# Side-chain swaps in a minibinder against a Sphingomonadaceae nuclease

The target is a nuclease from Sphingomonadaceae, or possibly one domain of it.

Target sequence: MSLIIIAAAALAGCTVTDGDTIRCNGERIRLLGVDAPDDPGNSRCRPVPKPGAICDRQRAAASMASLQRIMAGPLSIERVGTDPYGRTLAMVYAQGRSLSCQQIEGGQAAYIARWDQDTRVARECPRAAASARR

Starting minibinder: QEKEPDIAKDSPEYREYQRLKRKKNRAYENYLAELVELARAPDRSPSSPAARRARRARRRYQRIRAKMKAVAERYERKQQ

Co-folded model of the target and the binder:
Amino acid sequence: MSLIIIAAAALAGCTVTDGDTIRCNGERIRLLGVDAPDDPGNSRCRPVPKPGAICDRQRAAASMASLQRIMAGPLSIERVGTDPYGRTLAMVYAQGRSLSCQQIEGGQAAYIARWDQDTRVARECPRAAASARR
Amino acid sequence: QEKEPDIAKDSPEYREYQRLKRKKNRAYENYLAELVELARAPDRSPSSPAARRARRARRRYQRIRAKMKAVAERYERKQQ
């Protein structure tokens, strides 16, 4: 059986940084195509909020807690690139569903079409992507 | 993640780029609509009419993005 059929690699040693970012064995991983609310103390919110940032402590905490819950159990990863900050841009899967789709389905992140390489998120959860689009 | 090109607003390339950007946004909305319809379709096989419509919508969206990139590159060549 070819490795192409089992495309995603196993992922271990993960902790949640915020609602769209995890760190696994030192690798910073940014979930593809989604943007979670930021804590007001975050660099995206200080000294002034960056354009497009949602700076809201309660929503940021809820989004992070959601990611902690859905990330439980075995994870796999499809790495698709890196950003200018050295983070891995990736689809991360728990139980056959991406964390990106689960976060937007749960109302815990917005869908950002220009960040969704090859529409990987929209192809998996098109209804959620359409309704959560910012 | 993705940067907008820095094209002078009084250039013909800026007008073309903005026109294409509006077309891109409309094409993306249509593509999302086709993806939703595919998810609802009784036949979701790759050869189904719904799957073909979704692929066509995706190709149109990507063609417009490619045209936008070409406009930005043409502008940059003129500035050299």

Nothing here is measured in a lab: the structures and the outcomes are all computational predictions.

1. Q: The starting binder has no reliably modelled position on the target, so Tyr28, in its first helix, has no contacts to assign. Would Y28A disrupt binding to the target? A: No, it greatly enhances predicted binding. The binder now settles into place, with Ala28 just grazing the target's Ala113. The helix probably passes too close to the target here to leave room for a tyrosine ring. This becomes the best design so far.

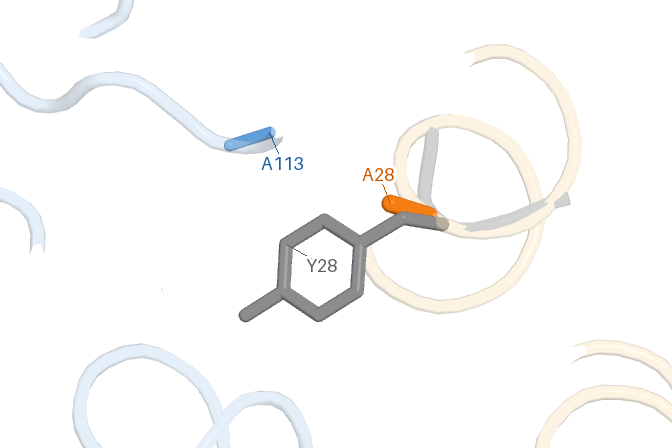
Y28A beside the target's Ala113, with the old binder laid onto the new pose, the old side chain in gray, the new one in orange and the target in blue. In every panel, a dashed line is a polar contact in that particular model; a bond that most other predictions lack is treated as absent in the text.

2. Q: Glu29, in the binder's first helix, forms a salt bridge with the target's Arg133. Does E29M render the binder less effective at binding the target? A: Yes, far less effective, according to the prediction. The design no longer has a dependable placement. Methionine has no negative charge to offer the arginine, which suggests that the charge pair helps anchor the helix. Glu29 stays.

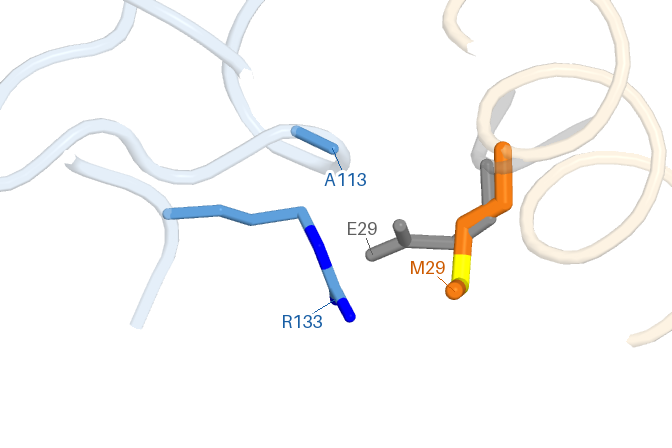
E29M, shown with the target's Ala113 and Arg133.

3. Q: One turn along the same helix, Ala33 makes no consistent contact with the target. Would A33D be a step backward for this binder? A: No, the prediction is more like standing still. Asp33 forms a salt bridge with the target's Arg133. The binder's Leu32 also comes to rest against the target's Pro126 and Ala129, and its Tyr61 against the target's Thr119. These contacts bring no evident benefit, perhaps because Arg133 already has an acidic partner. The swap is not kept.

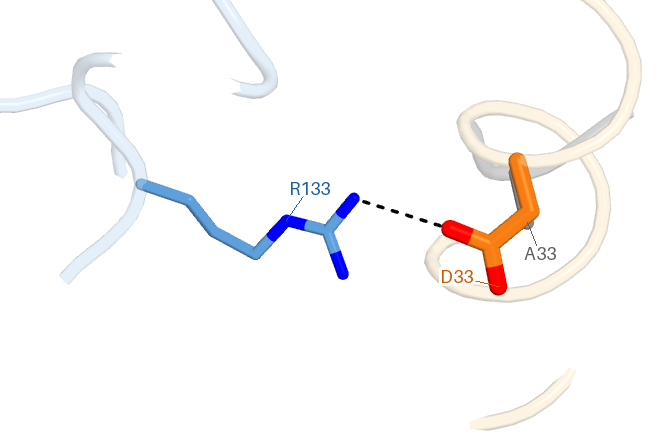
A33D, shown with the target's Arg133.

4. Q: Val36, in the binder's first helix, lightly brushes the target's Pro126 and Ala130. With V36M, is binding to the target tightened or loosened? A: Greatly loosened, by the look of the prediction. No convincing bound arrangement remains. A light contact need not mean spare room, and the longer methionine may simply not fit against this target helix. Val36 stays.

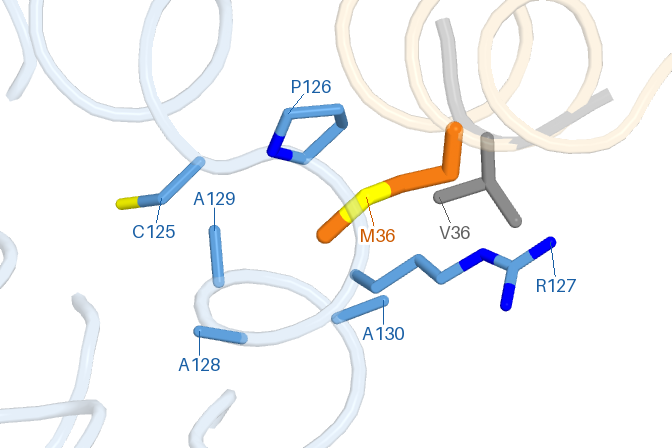
V36M, with the variant laid onto the earlier design's pose beside the target's Cys125 through Ala130.

5. Q: Arg40, in the binder's first helix, only just reaches the target's Arg127. Arg58, in its second helix, forms a salt bridge with the target's Asp118 but also lies against the target's positively charged Arg123. Does pairing R40N with R58Y impair binding? A: No, it improves predicted binding by a wide margin. Asn40 hydrogen-bonds to Arg127, and Tyr58 to Asp118. The binder's Leu32 and Leu35 settle onto the target's Pro126, with Leu32 also reaching Ala129, while its Gln1 and Lys24 lose hydrogen bonds to the target's backbone. Relief of repulsion between arginines is a plausible reason, though this design cannot divide the credit. Both swaps go into the best design so far.

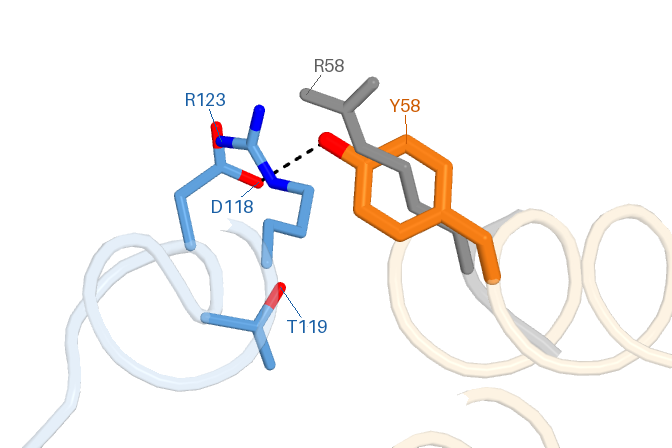
R58Y, shown with the target's Asp118, Thr119 and Arg123.

6. Q: Gln1, at the tip of the binder's opening loop, rests on the target's Leu89 and Trp115. Consider Q1V. Does it raise, lower, or preserve binding? A: It lowers predicted binding. Val1 sits on the target's Val80 and Gly81 instead. The binder's Glu2 leaves the target's Gln117 for a backbone hydrogen bond with Val80, and its Lys3 loses a backbone pairing with the target's Thr82. The short, branched valine seems to shift the loop into a less favorable position. Gln1 stays.

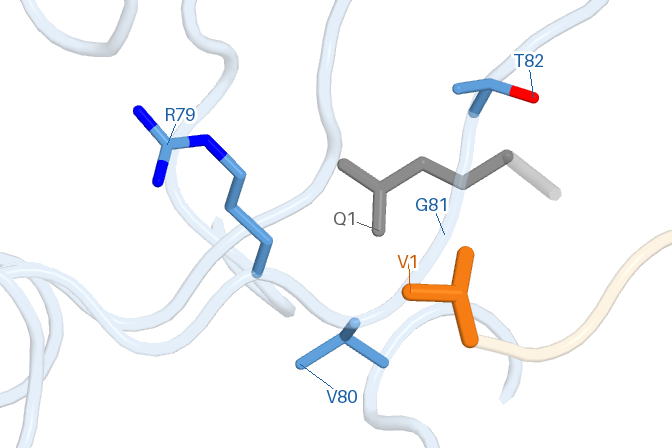
Q1V, with the old binder laid onto the new pose beside the target's Arg79, Val80, Gly81 and Thr82.

7. Q: Glu2, in the binder's loop, leans on the target's Gln117 and hydrogen-bonds to it. Tyr61, in the second helix, covers the target's Asp118 and Thr119 and hydrogen-bonds to the Asp118 backbone. Would E2Q with Y61R disrupt binding? A: Yes, modelled binding is badly disrupted. Gln2 keeps the same contacts, Arg61 makes a salt bridge with Asp118 and a hydrogen bond to Thr119, and the binder's Gln1 regains a bond to the target's backbone. However, the binder's Leu32 and Leu35 lift off the target's Pro126, and its Arg65 no longer lies against Asp118. The new polar contacts apparently cannot make up for the lost packing. Neither swap is kept.

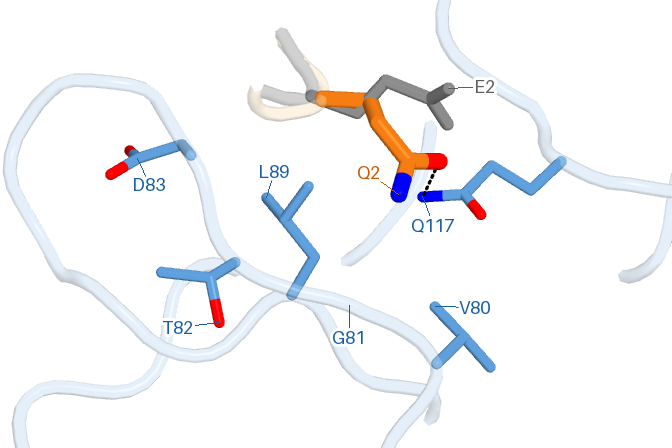
E2Q, shown with the target's Val80 through Asp83, Leu89 and Gln117.

8. Q: Tyr31, in the binder's first helix, lies against the target's Thr119 and Arg123. Does Y31H render the binder less effective? A: No, it is predicted to be more effective. His31 stays against Arg123 and hydrogen-bonds to Thr119. The binder's Gln1 and Lys24 regain hydrogen bonds to the target's backbone at Leu31 and Arg114, respectively, and its Glu29 nestles against the target's Arg133. The smaller ring, with its polar nitrogens, may suit the threonine while letting the helix sit more snugly. This is now the best design so far.

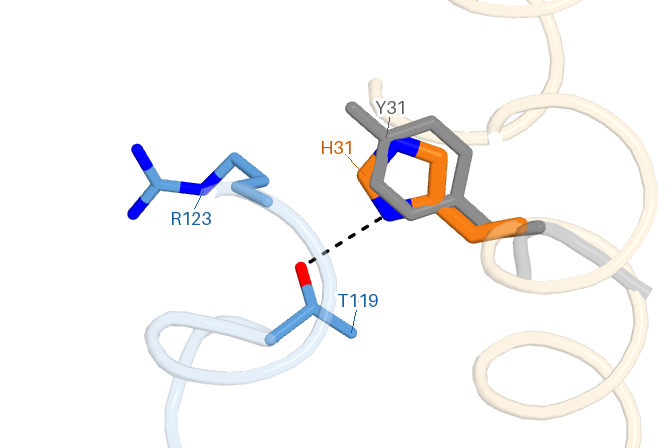
Y31H, shown with the target's Thr119 and Arg123.

9. Q: The binder's Glu2 now touches the target's Leu89 as well as its hydrogen-bonding partner, Gln117. Would E2Q alone be a step backward? A: No, predicted binding stays about where it is. Gln2 makes the same contacts, so the negative charge appears dispensable. That points to Y61R as the likelier cause of the loss in design 7, although the binder has since changed at position 31. Glu2 is retained.

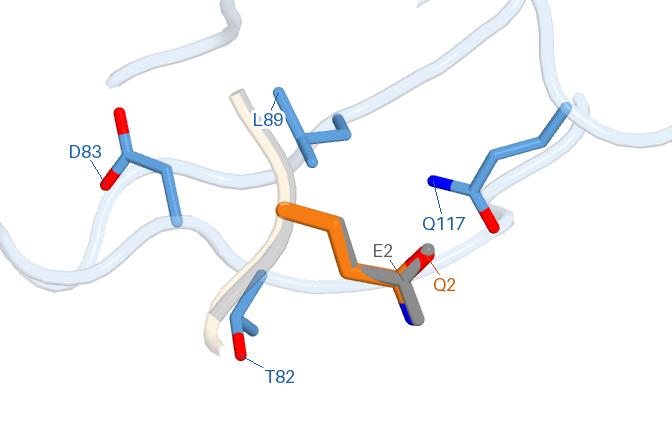
E2Q, shown with the target's Thr82, Asp83, Leu89 and Gln117.

10. Q: Lys3, in the binder's loop, pairs backbone to backbone with the target's Thr82 and lies along Asp83 and Pro84. The binder's Tyr58 hydrogen-bonds to the target's Asp118 and rests on both it and Arg123. With K3Q and Y58R, is binding tightened or loosened? A: Seemingly neither, in the prediction. Gln3 keeps the lysine's contacts, as makes sense for an interaction built on the backbone. Arg58 forms a salt bridge with Asp118 but brings its charge near Arg123, and those effects may offset each other. The binder's Arg65 lets go of Asp118, and its His31 takes over from Tyr61 in lying against the target's Thr119. Neither swap is carried forward.

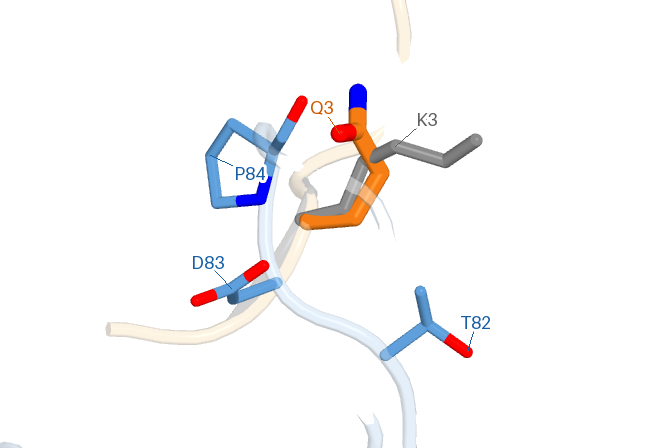
K3Q, shown with the target's Thr82, Asp83 and Pro84.

11. Q: The binder's Gln1 hydrogen-bonds to the target's backbone at Leu31 and Gly33 and touches Leu89 and Trp115. Leu32, in the binder's first helix, sits among the target's Tyr111, Ala122, Pro126, Ala129 and Ala130. Does Q1L with L32V impair binding? A: Yes, computed binding is impaired. Leu1 keeps only Trp115, and Val32 reaches only Tyr111 and Ala122. Leucine cannot make the hydrogen bonds of an amide side chain, and valine is probably too short to fill the hydrophobic patch. Either or both could be responsible, and both are dropped.

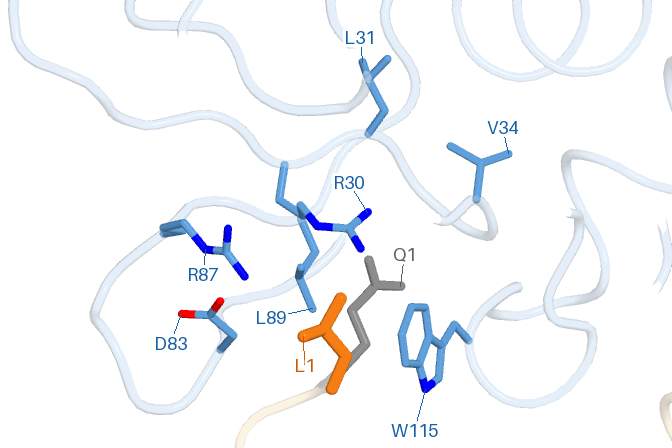
Q1L, shown with target residues including Leu31, Val34, Leu89 and Trp115.

12. Q: Lys24, in the binder's first helix, hydrogen-bonds to the backbone of the target's Arg114. Consider K24R. Does it raise, lower, or preserve binding? A: It preserves predicted binding. Arg24 merely skims Arg114 without forming that bond, which suggests that the bond contributes little. Lys24 stays.

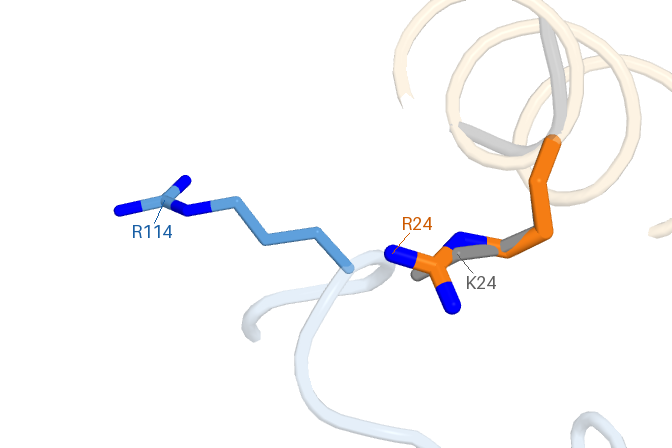
K24R, shown with the target's Arg114.

13. Q: Leu35, in the binder's first helix, fits against the target's Ala122, Arg123 and Pro126. The binder's Tyr61 still covers the target's Asp118 and Thr119 and bonds to the Asp118 backbone. Would L35F with Y61N disrupt binding? A: Yes, predicted binding is severely disrupted. Phe35 touches Thr119 and Arg123, leaving Ala122 and Pro126, while Asn61 makes no lasting contact. Several other contacts rearrange, with the binder's Glu29 leaving the target's Ala113 and its His31 leaving Arg123. Phenylalanine may be too bulky for the leucine's place and asparagine too short for the tyrosine's, but the two effects cannot be separated. Neither swap is kept.

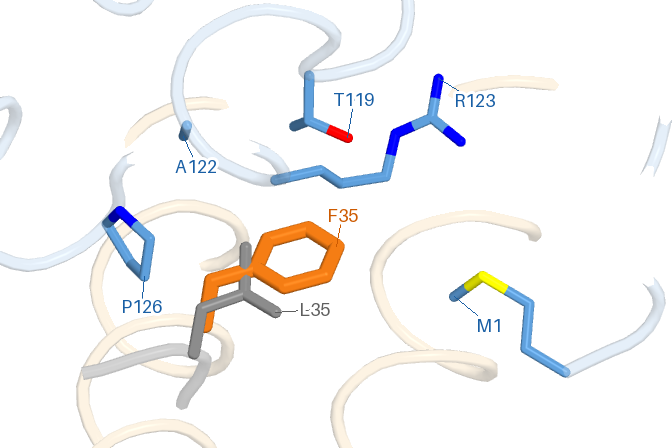
L35F, shown with target residues including Thr119, Ala122, Arg123 and Pro126.

14. Q: Ala39, late in the binder's first helix, touches the target's Arg127 and hydrogen-bonds to it through its own backbone. Does A39Y render the binder less effective? A: No, it is expected to be about equally effective. Tyr39 lies against Arg127, although the hydrogen bonds from binder positions 39 and 40 both disappear. The ring may compensate, or those bonds may matter little. Ala39 stays.

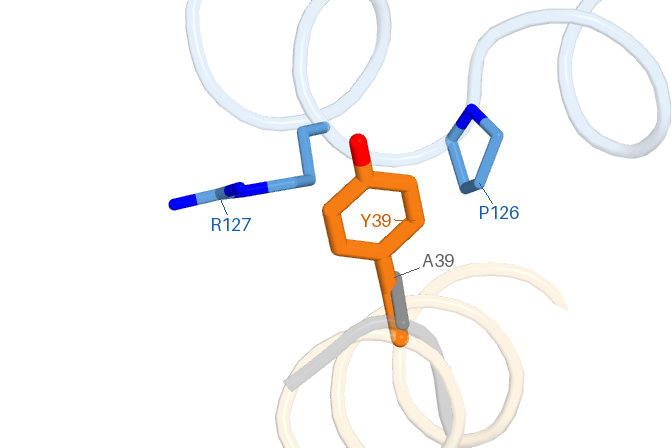
A39Y, shown with the target's Pro126 and Arg127.

15. Q: The binder's Tyr58 rests on the target's Asp118 and Arg123, with a hydrogen bond to the aspartate. Would Y58R alone be a step backward? A: No, modelled binding holds steady. Arg58 again pairs with Asp118 while sitting near the like charge of Arg123. Small contacts trade places: for example, the binder's Ala28 settles on the target's Ala113, while its Leu32 leaves the target's Ala122. As in design 10, tyrosine seems not to be essential here. The best design so far is unchanged.

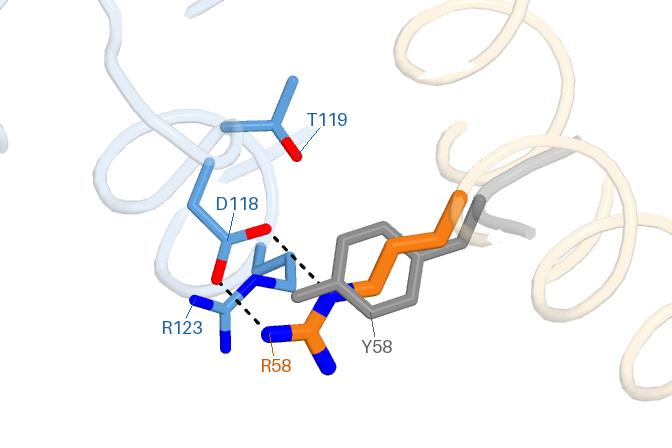
Y58R, shown with the target's Asp118, Thr119 and Arg123.

16. Q: The binder's Asn40 hydrogen-bonds to the target's Arg127. With N40R, is binding tightened or loosened? A: Neither, as far as the prediction shows. Arg40 loses the bond and puts a positive charge near Arg127. Each half of design 5 can therefore be undone alone at little cost. Perhaps removing either arginine is enough, or the binder's His31 makes it more tolerant, but the contacts do not settle this. Asn40 stays.

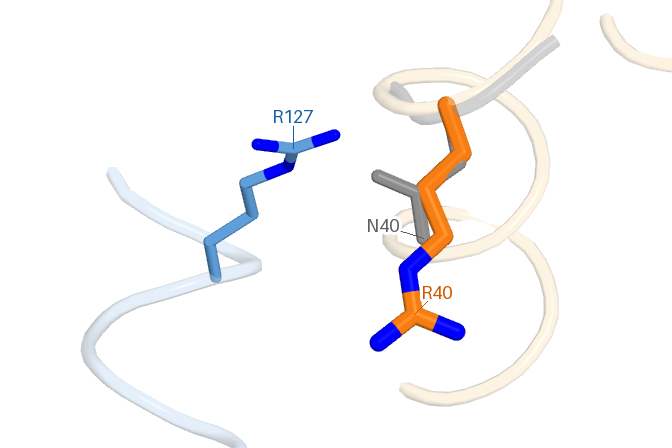
N40R, shown with the target's Arg127.

The best design overall is design 8, which carries Y28A, Y31H, R40N and R58Y. It ranks far above the start in predicted binding, and its interface is modelled with confidence.

Final sequence: QEKEPDIAKDSPEYREYQRLKRKKNRAAENHLAELVELANAPDRSPSSPAARRARRAYRRYQRIRAKMKAVAERYERKQQ

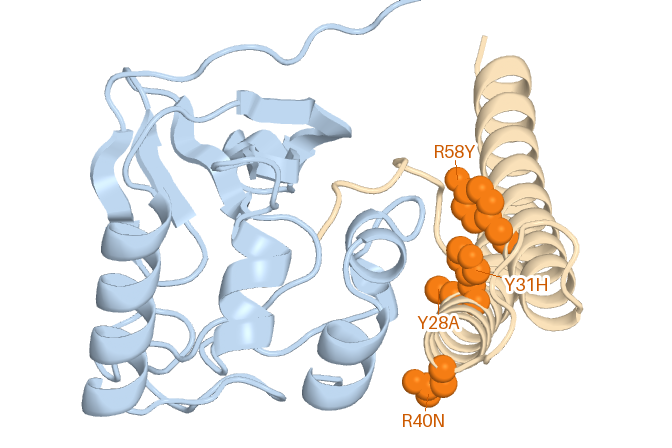
The whole final complex, with the target in pale blue, the binder in pale orange and the side chains that differ from the start as orange spheres.

What does this target want from a binder? The predictions favor a first helix whose side chains fit closely: a small alanine at 28, a compact valine at 36, and leucines at 32 and 35 on the hydrophobic surface around the target's Ala122 and Pro126. Beside these, they favor glutamate at 29 to pair with the target's Arg133, and histidine at 31 to hydrogen-bond with the target's Thr119.

In the binder's second helix, the predictions favor keeping Tyr61 over the target's Asp118 and Thr119, with the binder's Arg65 pairing with the same aspartate. In the opening loop they favor glutamine at position 1, whose amide can bond to the target's backbone. The case for binder positions 32, 35 and 61 is less direct, since each is changed only alongside another swap.

Binder positions 2, 3, 24, 33 and 39 tolerate the swaps tried, and 40 and 58 each accept arginine singly. The predictions argue against bulk at 28 or 36, losing the acid at 29, a hydrophobic residue at 1 and, more tentatively, arginines at both 40 and 58, where they face the target's own. They give no sign that an extra salt bridge is worth disturbing the hydrophobic packing.